# Minibinder variants against a GST N-terminal domain-containing protein

The target was a GST N-terminal domain-containing protein from Alphaproteobacteria.

Target sequence: MTETPFAPVLFLKAGCPFCMKVRLFLLEAGQLDGVVLREFAPGTEEETEIRGLLGPVVETVTFPAAELTPGSFTTESDAIVAHFAARAGVEPAALPTYQSYLNGVFKNLGALYRENMDLKKRLPPA

Starting binder: EMSLAEQMRENKRMYRLLRRQKRRLLRRLAGQPEQDEDEDDEDAISDEELDAEMENNFGDEMER

All structures and binding effects described here were computed, and none was measured.

## 1. L26F, L29V, F58H and M62D

In the starting binder, the first parent, L26 and L29 touched target L119, with L29 also reaching R122 and L123. Binder F58 and M62 both lay against target F18, G110 and Y113. Together, these swaps were a large predicted downgrade to binding and were dropped. No reliable pose emerged. Placing polar groups on a largely nonpolar patch may have hurt, but no swap was isolated.

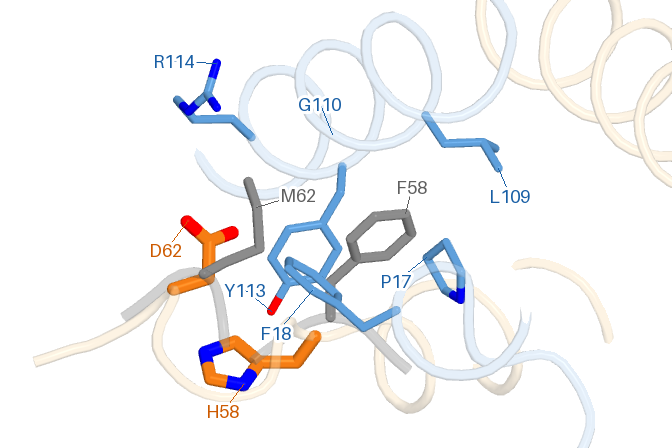
F58H and M62D near target F18, G110 and Y113, with old side chains gray, new ones orange and target residues blue. Throughout, dashed lines are the polar contacts of just the one model drawn; a bond that most other predictions lack is treated as absent in the text.

## 2. Y15E and E63N

Binder Y15, in helix 1, rested on target N108, L109 and L112, while binder E63, in helix 2, had no lasting contact. For this variant, predicted affinity rose, and it became the parent. E15 hydrogen-bonded to target N108, N63 stayed unengaged, and binder L18 and K22 lost some packing. The new hydrogen bond was a plausible cause, though the swaps were not separated.

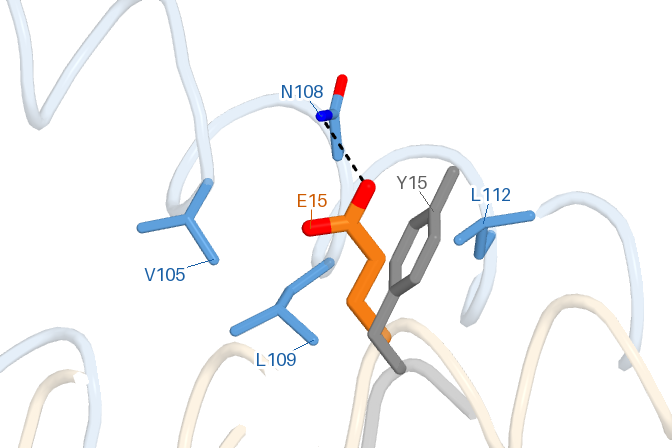
Y15E beside target N108, L109 and L112.

## 3. L29E

Binder L29, late in helix 1, touched target L119, R122 and L123. Swapping in glutamate left an about equally good binder in the prediction, so the parent stayed. E29 formed a salt bridge with target R122 and still touched L123. The charge pair probably offset the lost nonpolar contact.

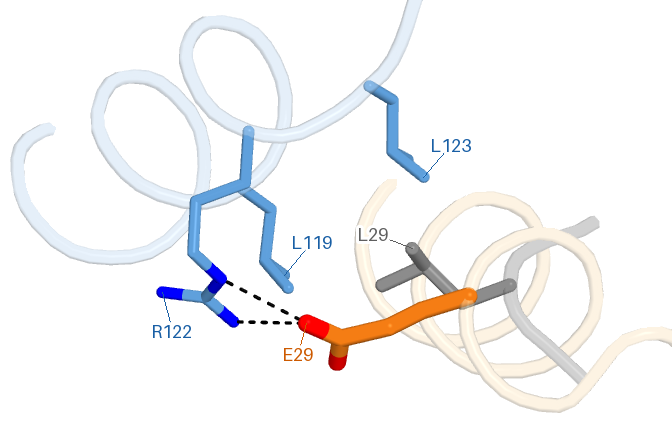
L29E with target L119, R122 and L123.

## 4. F58M

Binder F58, in helix 2, sat among target P17, F18, L109, G110 and Y113. The modelled F58M complex bound more tightly than the parent's, and the swap was carried forward. M58 kept all those partners except G110. Binder N63 gained a hydrogen bond to target Y113, while binder N57 left target P17. A flexible nonpolar chain may have fitted this patch better than a rigid ring.

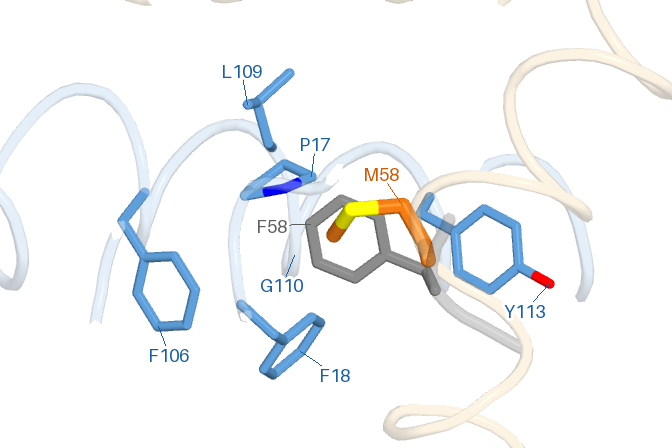
F58M among target P17, F18, L109 and Y113.

## 5. E15F

Binder E15 lay against target N108 and hydrogen-bonded to it. E15F amounted to a large downgrade in predicted binding and was not kept. F15 touched target N108 and L109 without that bond, and binder M2 and M8 lost contacts with target R23 and V105, respectively. New packing elsewhere apparently could not make up for the missing polar link.

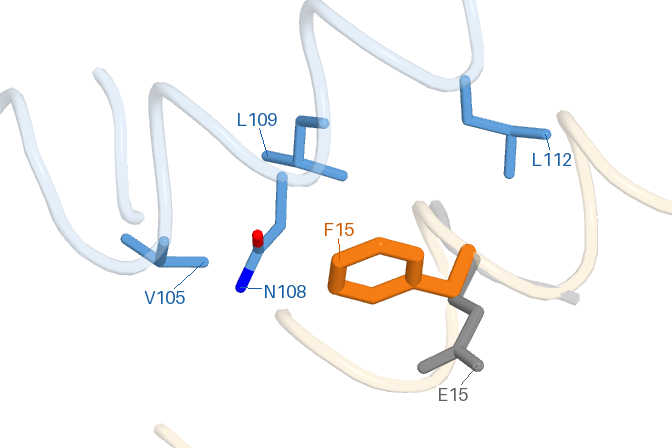
E15F near target N108 and L109, with the parent laid onto the variant's pose.

## 6. E15R and L26F

Binder E15 bonded to target N108, and binder L26 touched target L119. For this variant, computed affinity fell sharply, and the parent stood. The model could not place it reliably. Arginine's length and reversed charge may have been unsuitable, but L26F, also present in variant 1, was just as plausible a cause.

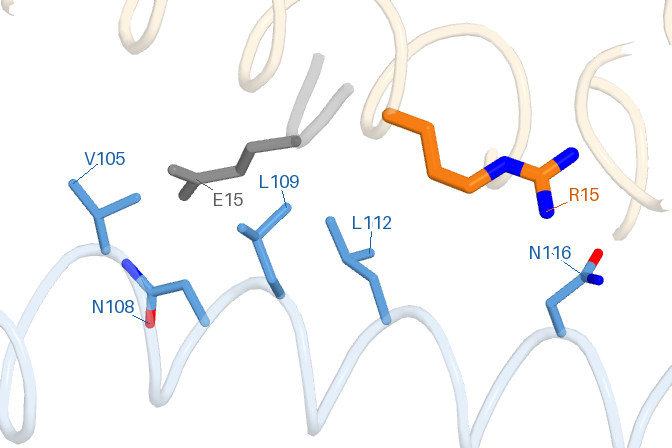
E15R near target V105, N108 and L112.

## 7. E1G, L18M, E53L and N57L

Binder E1 formed a salt bridge with target R23 but lay near the like-charged E39. Binder L18 touched target L112 and made a backbone hydrogen bond to N116. In helix 2, E53 had no steady partner, while N57 touched target C16 and bonded to the G15 backbone. Swapping in all four gave a stronger predicted binder, which became the parent.

G1 only grazed target E39, M18 added packing against target Y113 and N116, and L53 stayed free. L57 lay across target K13, G15 and C16. Binder M14 gained target P17 and L109, though binder D60 lost its salt bridge to target K13. Broader nonpolar contact and less repulsion may both have contributed.

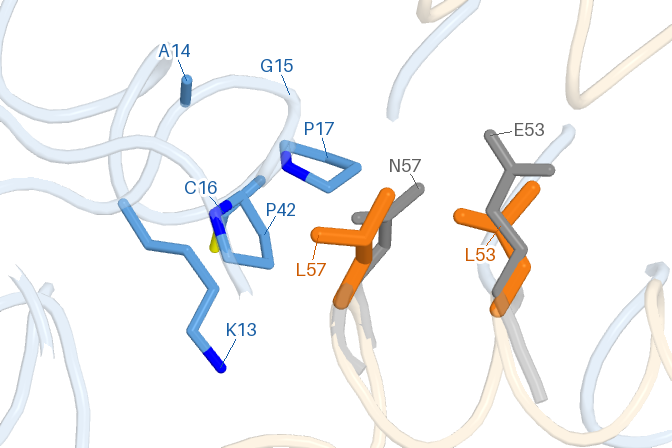
N57L and E53L with target K13, G15 and C16.

## 8. L4F and L26V

In helix 1, L4 touched target M20 and R23, and L26 touched target L119. The resulting complex was predicted to bind far less tightly than the parent's, and both swaps were dropped. With no trustworthy pose, crowding by the ring could not be distinguished from valine's shorter reach and lower helix propensity.

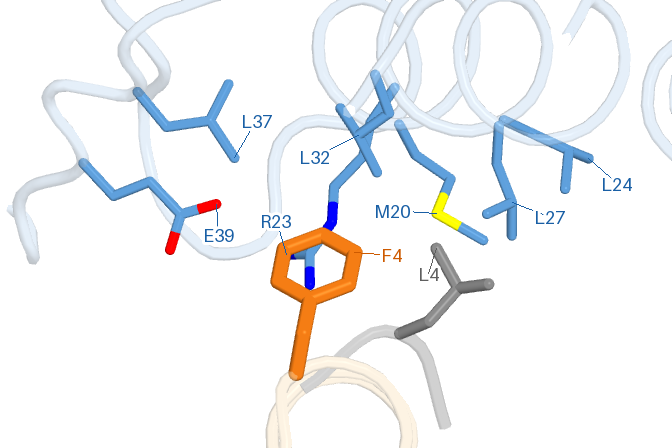
L4F near target M20 and R23, with the variant laid onto the parent's pose.

## 9. N11W, D51Y, M54F and E61I

Binder N11 hydrogen-bonded to target Y101 amid P17, V105 and L109. In helix 2, D51 paired with target K120, M54 touched target Y113, and E61 lay on target F18 while bonding to the side chain and backbone of S77. The set was a large predicted downgrade and was discarded.

W11 added packing and bonded to the target G15 backbone instead of Y101. Y51 touched target M117 and K120, F54 reached target N116, and I61 made no lasting contact. The added bulk probably could not replace the lost polar bonds.

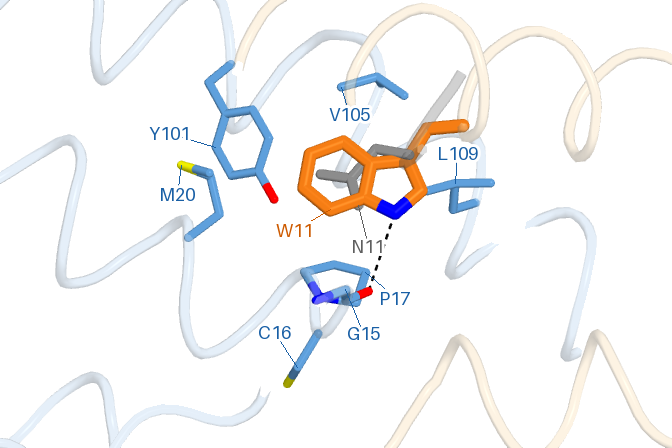
N11W among target G15, P17, M20 and Y101.

## 10. N11M, L25D, D60Y and E61L

Binder N11, D60 and E61 hydrogen-bonded to target Y101, the F63 backbone and S77, respectively. Binder L25 lay against target N116, L119 and K120. For this variant, expected affinity dropped steeply, and the parent was retained. No dependable structure resulted, but removing three polar side chains and putting charge at a packing position could each have been costly.

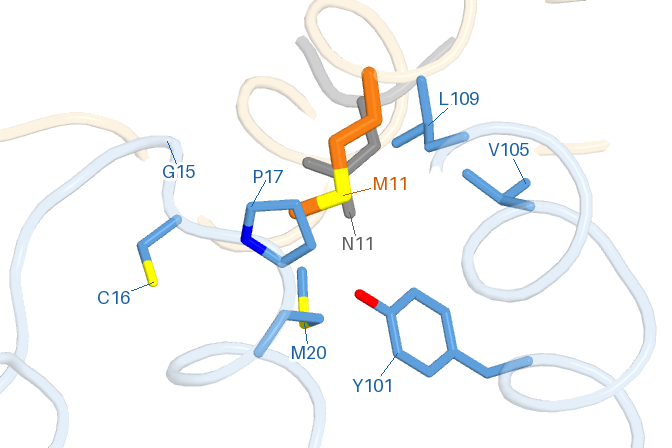
N11M near target P17, Y101 and V105.

## 11. Q7N

Binder Q7, early in helix 1, rested on target M20. Swapping in asparagine left predicted binding about the same, and Q7 stayed. N7 hydrogen-bonded to the target G15 backbone instead, so the shorter amide seemed to trade one contact for another of similar worth.

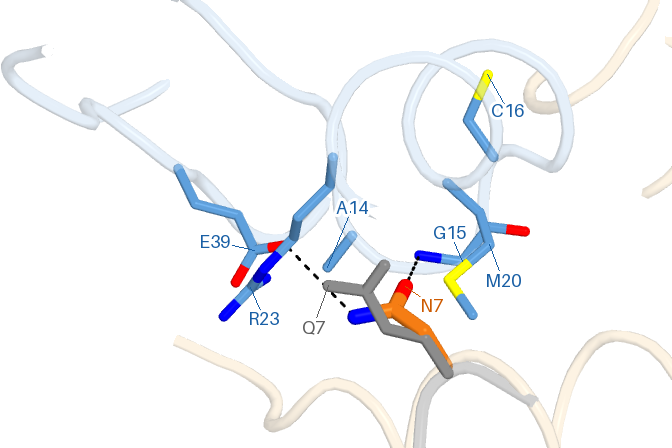
Q7N beside target G15 and M20.

## 12. G1H, M8L, R19I and Q21W

Binder G1 grazed target E39. Along helix 1, M8 touched target Y101 and V105, R19 touched target L112, and Q21 hydrogen-bonded to target N116. The modelled complex bound about as tightly as the parent's, and nothing was carried forward. H1 met target E39, L8 kept only target Y101, I19 stayed on target L112, and W21 covered target N116 and K120. Either these positions were tolerant or gains and losses cancelled.

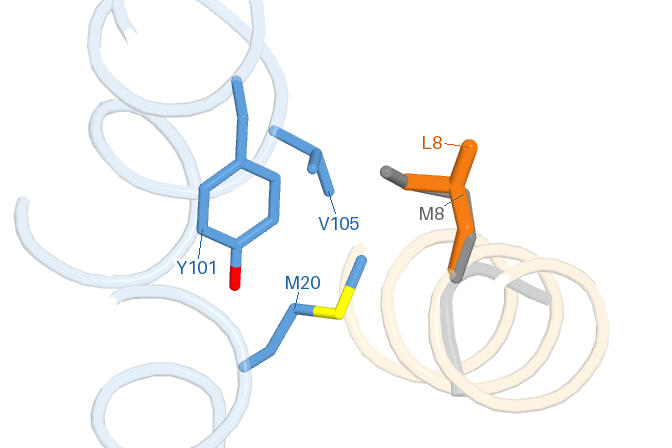
M8L with target M20, Y101 and V105.

## 13. E15Q

Binder E15 touched target V105 and hydrogen-bonded to N108. E15Q was a neutral swap for predicted binding, and glutamate stayed. Q15 lost target V105 but kept the bond to N108. Read alongside E15F, this suggested that hydrogen bonding mattered more here than negative charge.

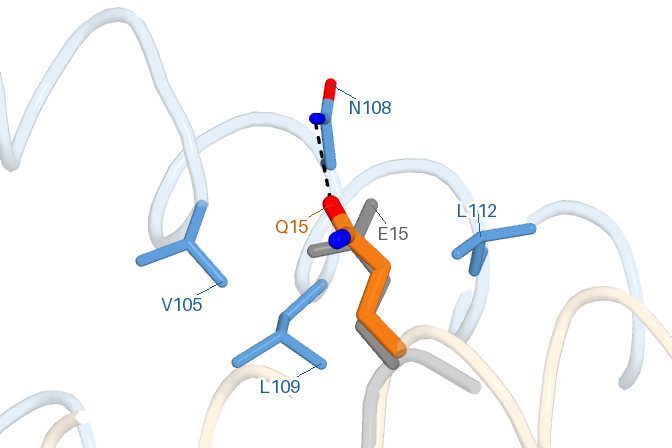
E15Q beside target V105 and N108.

## 14. M54I

Binder M54, in helix 2, leaned on target Y113. For the M54I variant, computed affinity stayed about level, and the parent was kept. I54 touched the same ring, and binder E55 gained packing there while some contacts elsewhere lapsed. Either nonpolar side chain apparently sufficed.

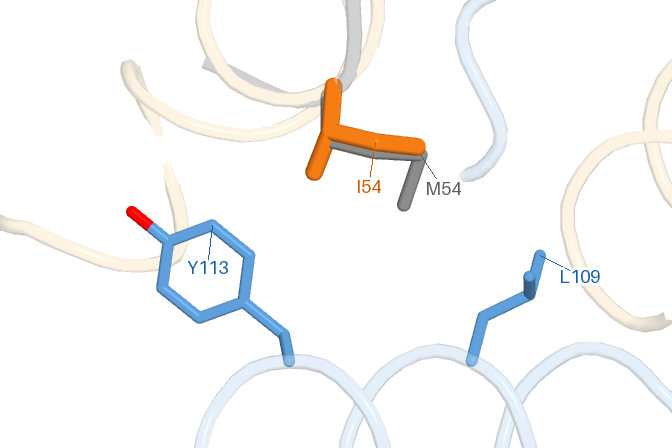
M54I near target L109 and Y113.

## 15. E10T, E15H, L25Q and R64H

In helix 1, E10 brushed target G15, E15 bonded to target N108, and L25 touched target N116, L119 and K120. The binder's terminal R64 lay on target E76 and hydrogen-bonded to T62 and the T75 backbone. Swapping in this set left a much weaker predicted binder, which was set aside. No convincing pose was available to show which change mattered.

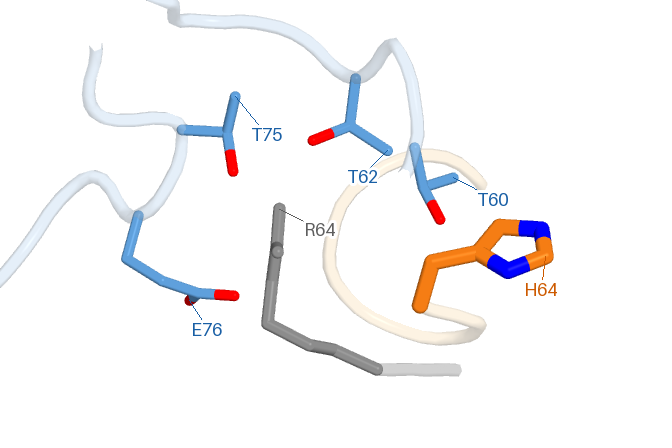
R64H near target T62, T75 and E76.

## 16. M14K and E15Y

Binder M14 touched target P17 and L109, and binder E15 engaged target V105 and N108. This complex was expected to bind far less tightly than the parent's, so neither swap was kept. Its pose was uncertain. Lysine may have brought charge onto a nonpolar patch, and a cost from tyrosine would have fitted variants 2 and 5.

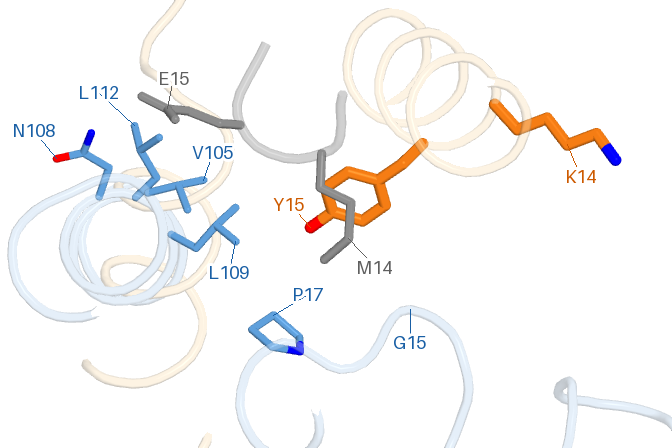
E15Y and M14K near target P17, N108 and L109, with the variant laid onto the parent's pose.

## 17. M14K, L29Q, M54L and E55A

Binder M14 lay on target P17 and L109, and binder L29 on target L119, R122 and L123. Binder M54 touched target Y113, to which binder E55 hydrogen-bonded. The combination was a large predicted downgrade and was dropped. No reliable pose emerged. Suspicion fell on M14K, shared with variant 16, but it was never tested alone.

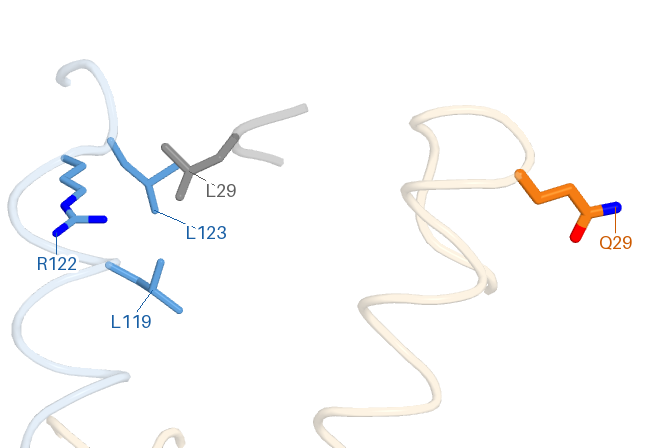
L29Q near target L119, R122 and L123, with the variant laid onto the parent's pose.

## 18. G1L, L26Q, G59E and E61T

Binder G1 and G59 only grazed target E39 and Y113, respectively. Binder L26 touched target L119, and binder E61 engaged target F18 and S77. For this variant, predicted affinity fell, and the parent stood. L1 met target E39, Q26 kept target L119, and E59 formed salt bridges with target K13 and R51. T61 had no steady partner, and binder M14 and E55 lost contacts. These losses may have outweighed the new charge pairs.

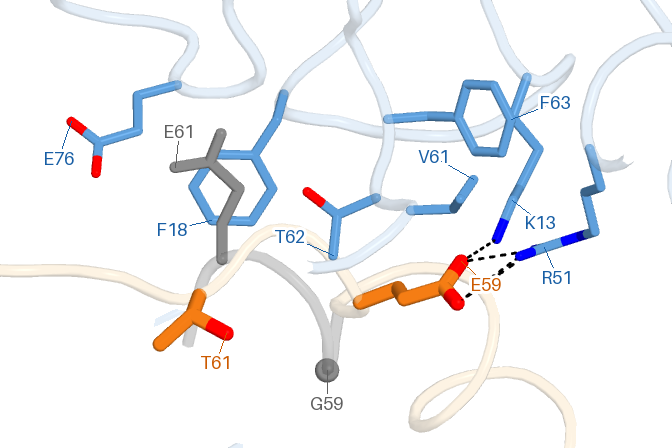
E61T and G59E with target K13, F18 and R51.

## The best design and what the predictions favored

Variant 7 ranked highest, with predicted binding far better than the start. It carried E1G, Y15E, L18M, E53L, N57L, F58M and E63N.

Final sequence: GMSLAEQMRENKRMERLMRRQKRRLLRRLAGQPEQDEDEDDEDAISDEELDALMENLMGDEMNR

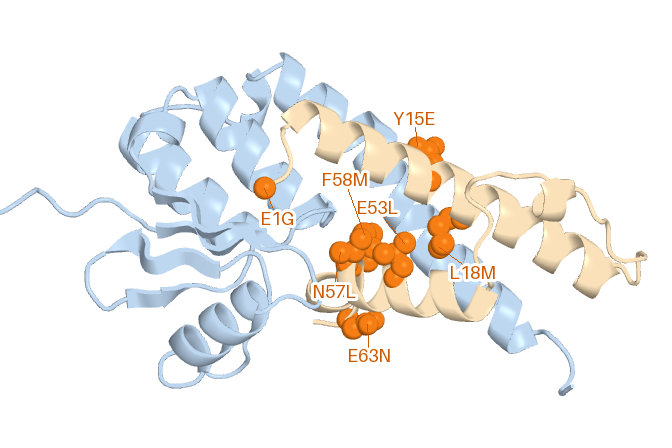
The whole final complex, with the target pale blue, the binder pale orange and side chains that differ from the start as orange spheres.

The predictions favored flexible nonpolar side chains over target P17, F18, L109, L112 and Y113, supplied by binder M14, M18, M58 and M62. Among these, only the preference for methionine over phenylalanine at 58 was isolated. Binder L4 and L57 extended the packing to target M20 and C16, respectively, while binder L25 and L26 covered target L119.

They also favored glutamate or glutamine at binder position 15, hydrogen-bonded to target N108. Binder N11, D51, D60, E61 and R64 made further polar links to target Y101, K120, F63, S77 and T62, respectively. Every variant that replaced one of these five had weaker predicted binding, though always with other swaps present. Q7N, L29E and M54I were each tolerated.

The clearest thing to avoid in the predictions was phenylalanine at binder position 15. Combined swaps also argued, less firmly, against charge at 14, 25 or 62, against replacing L26, and against giving up E61's hydrogen bonds.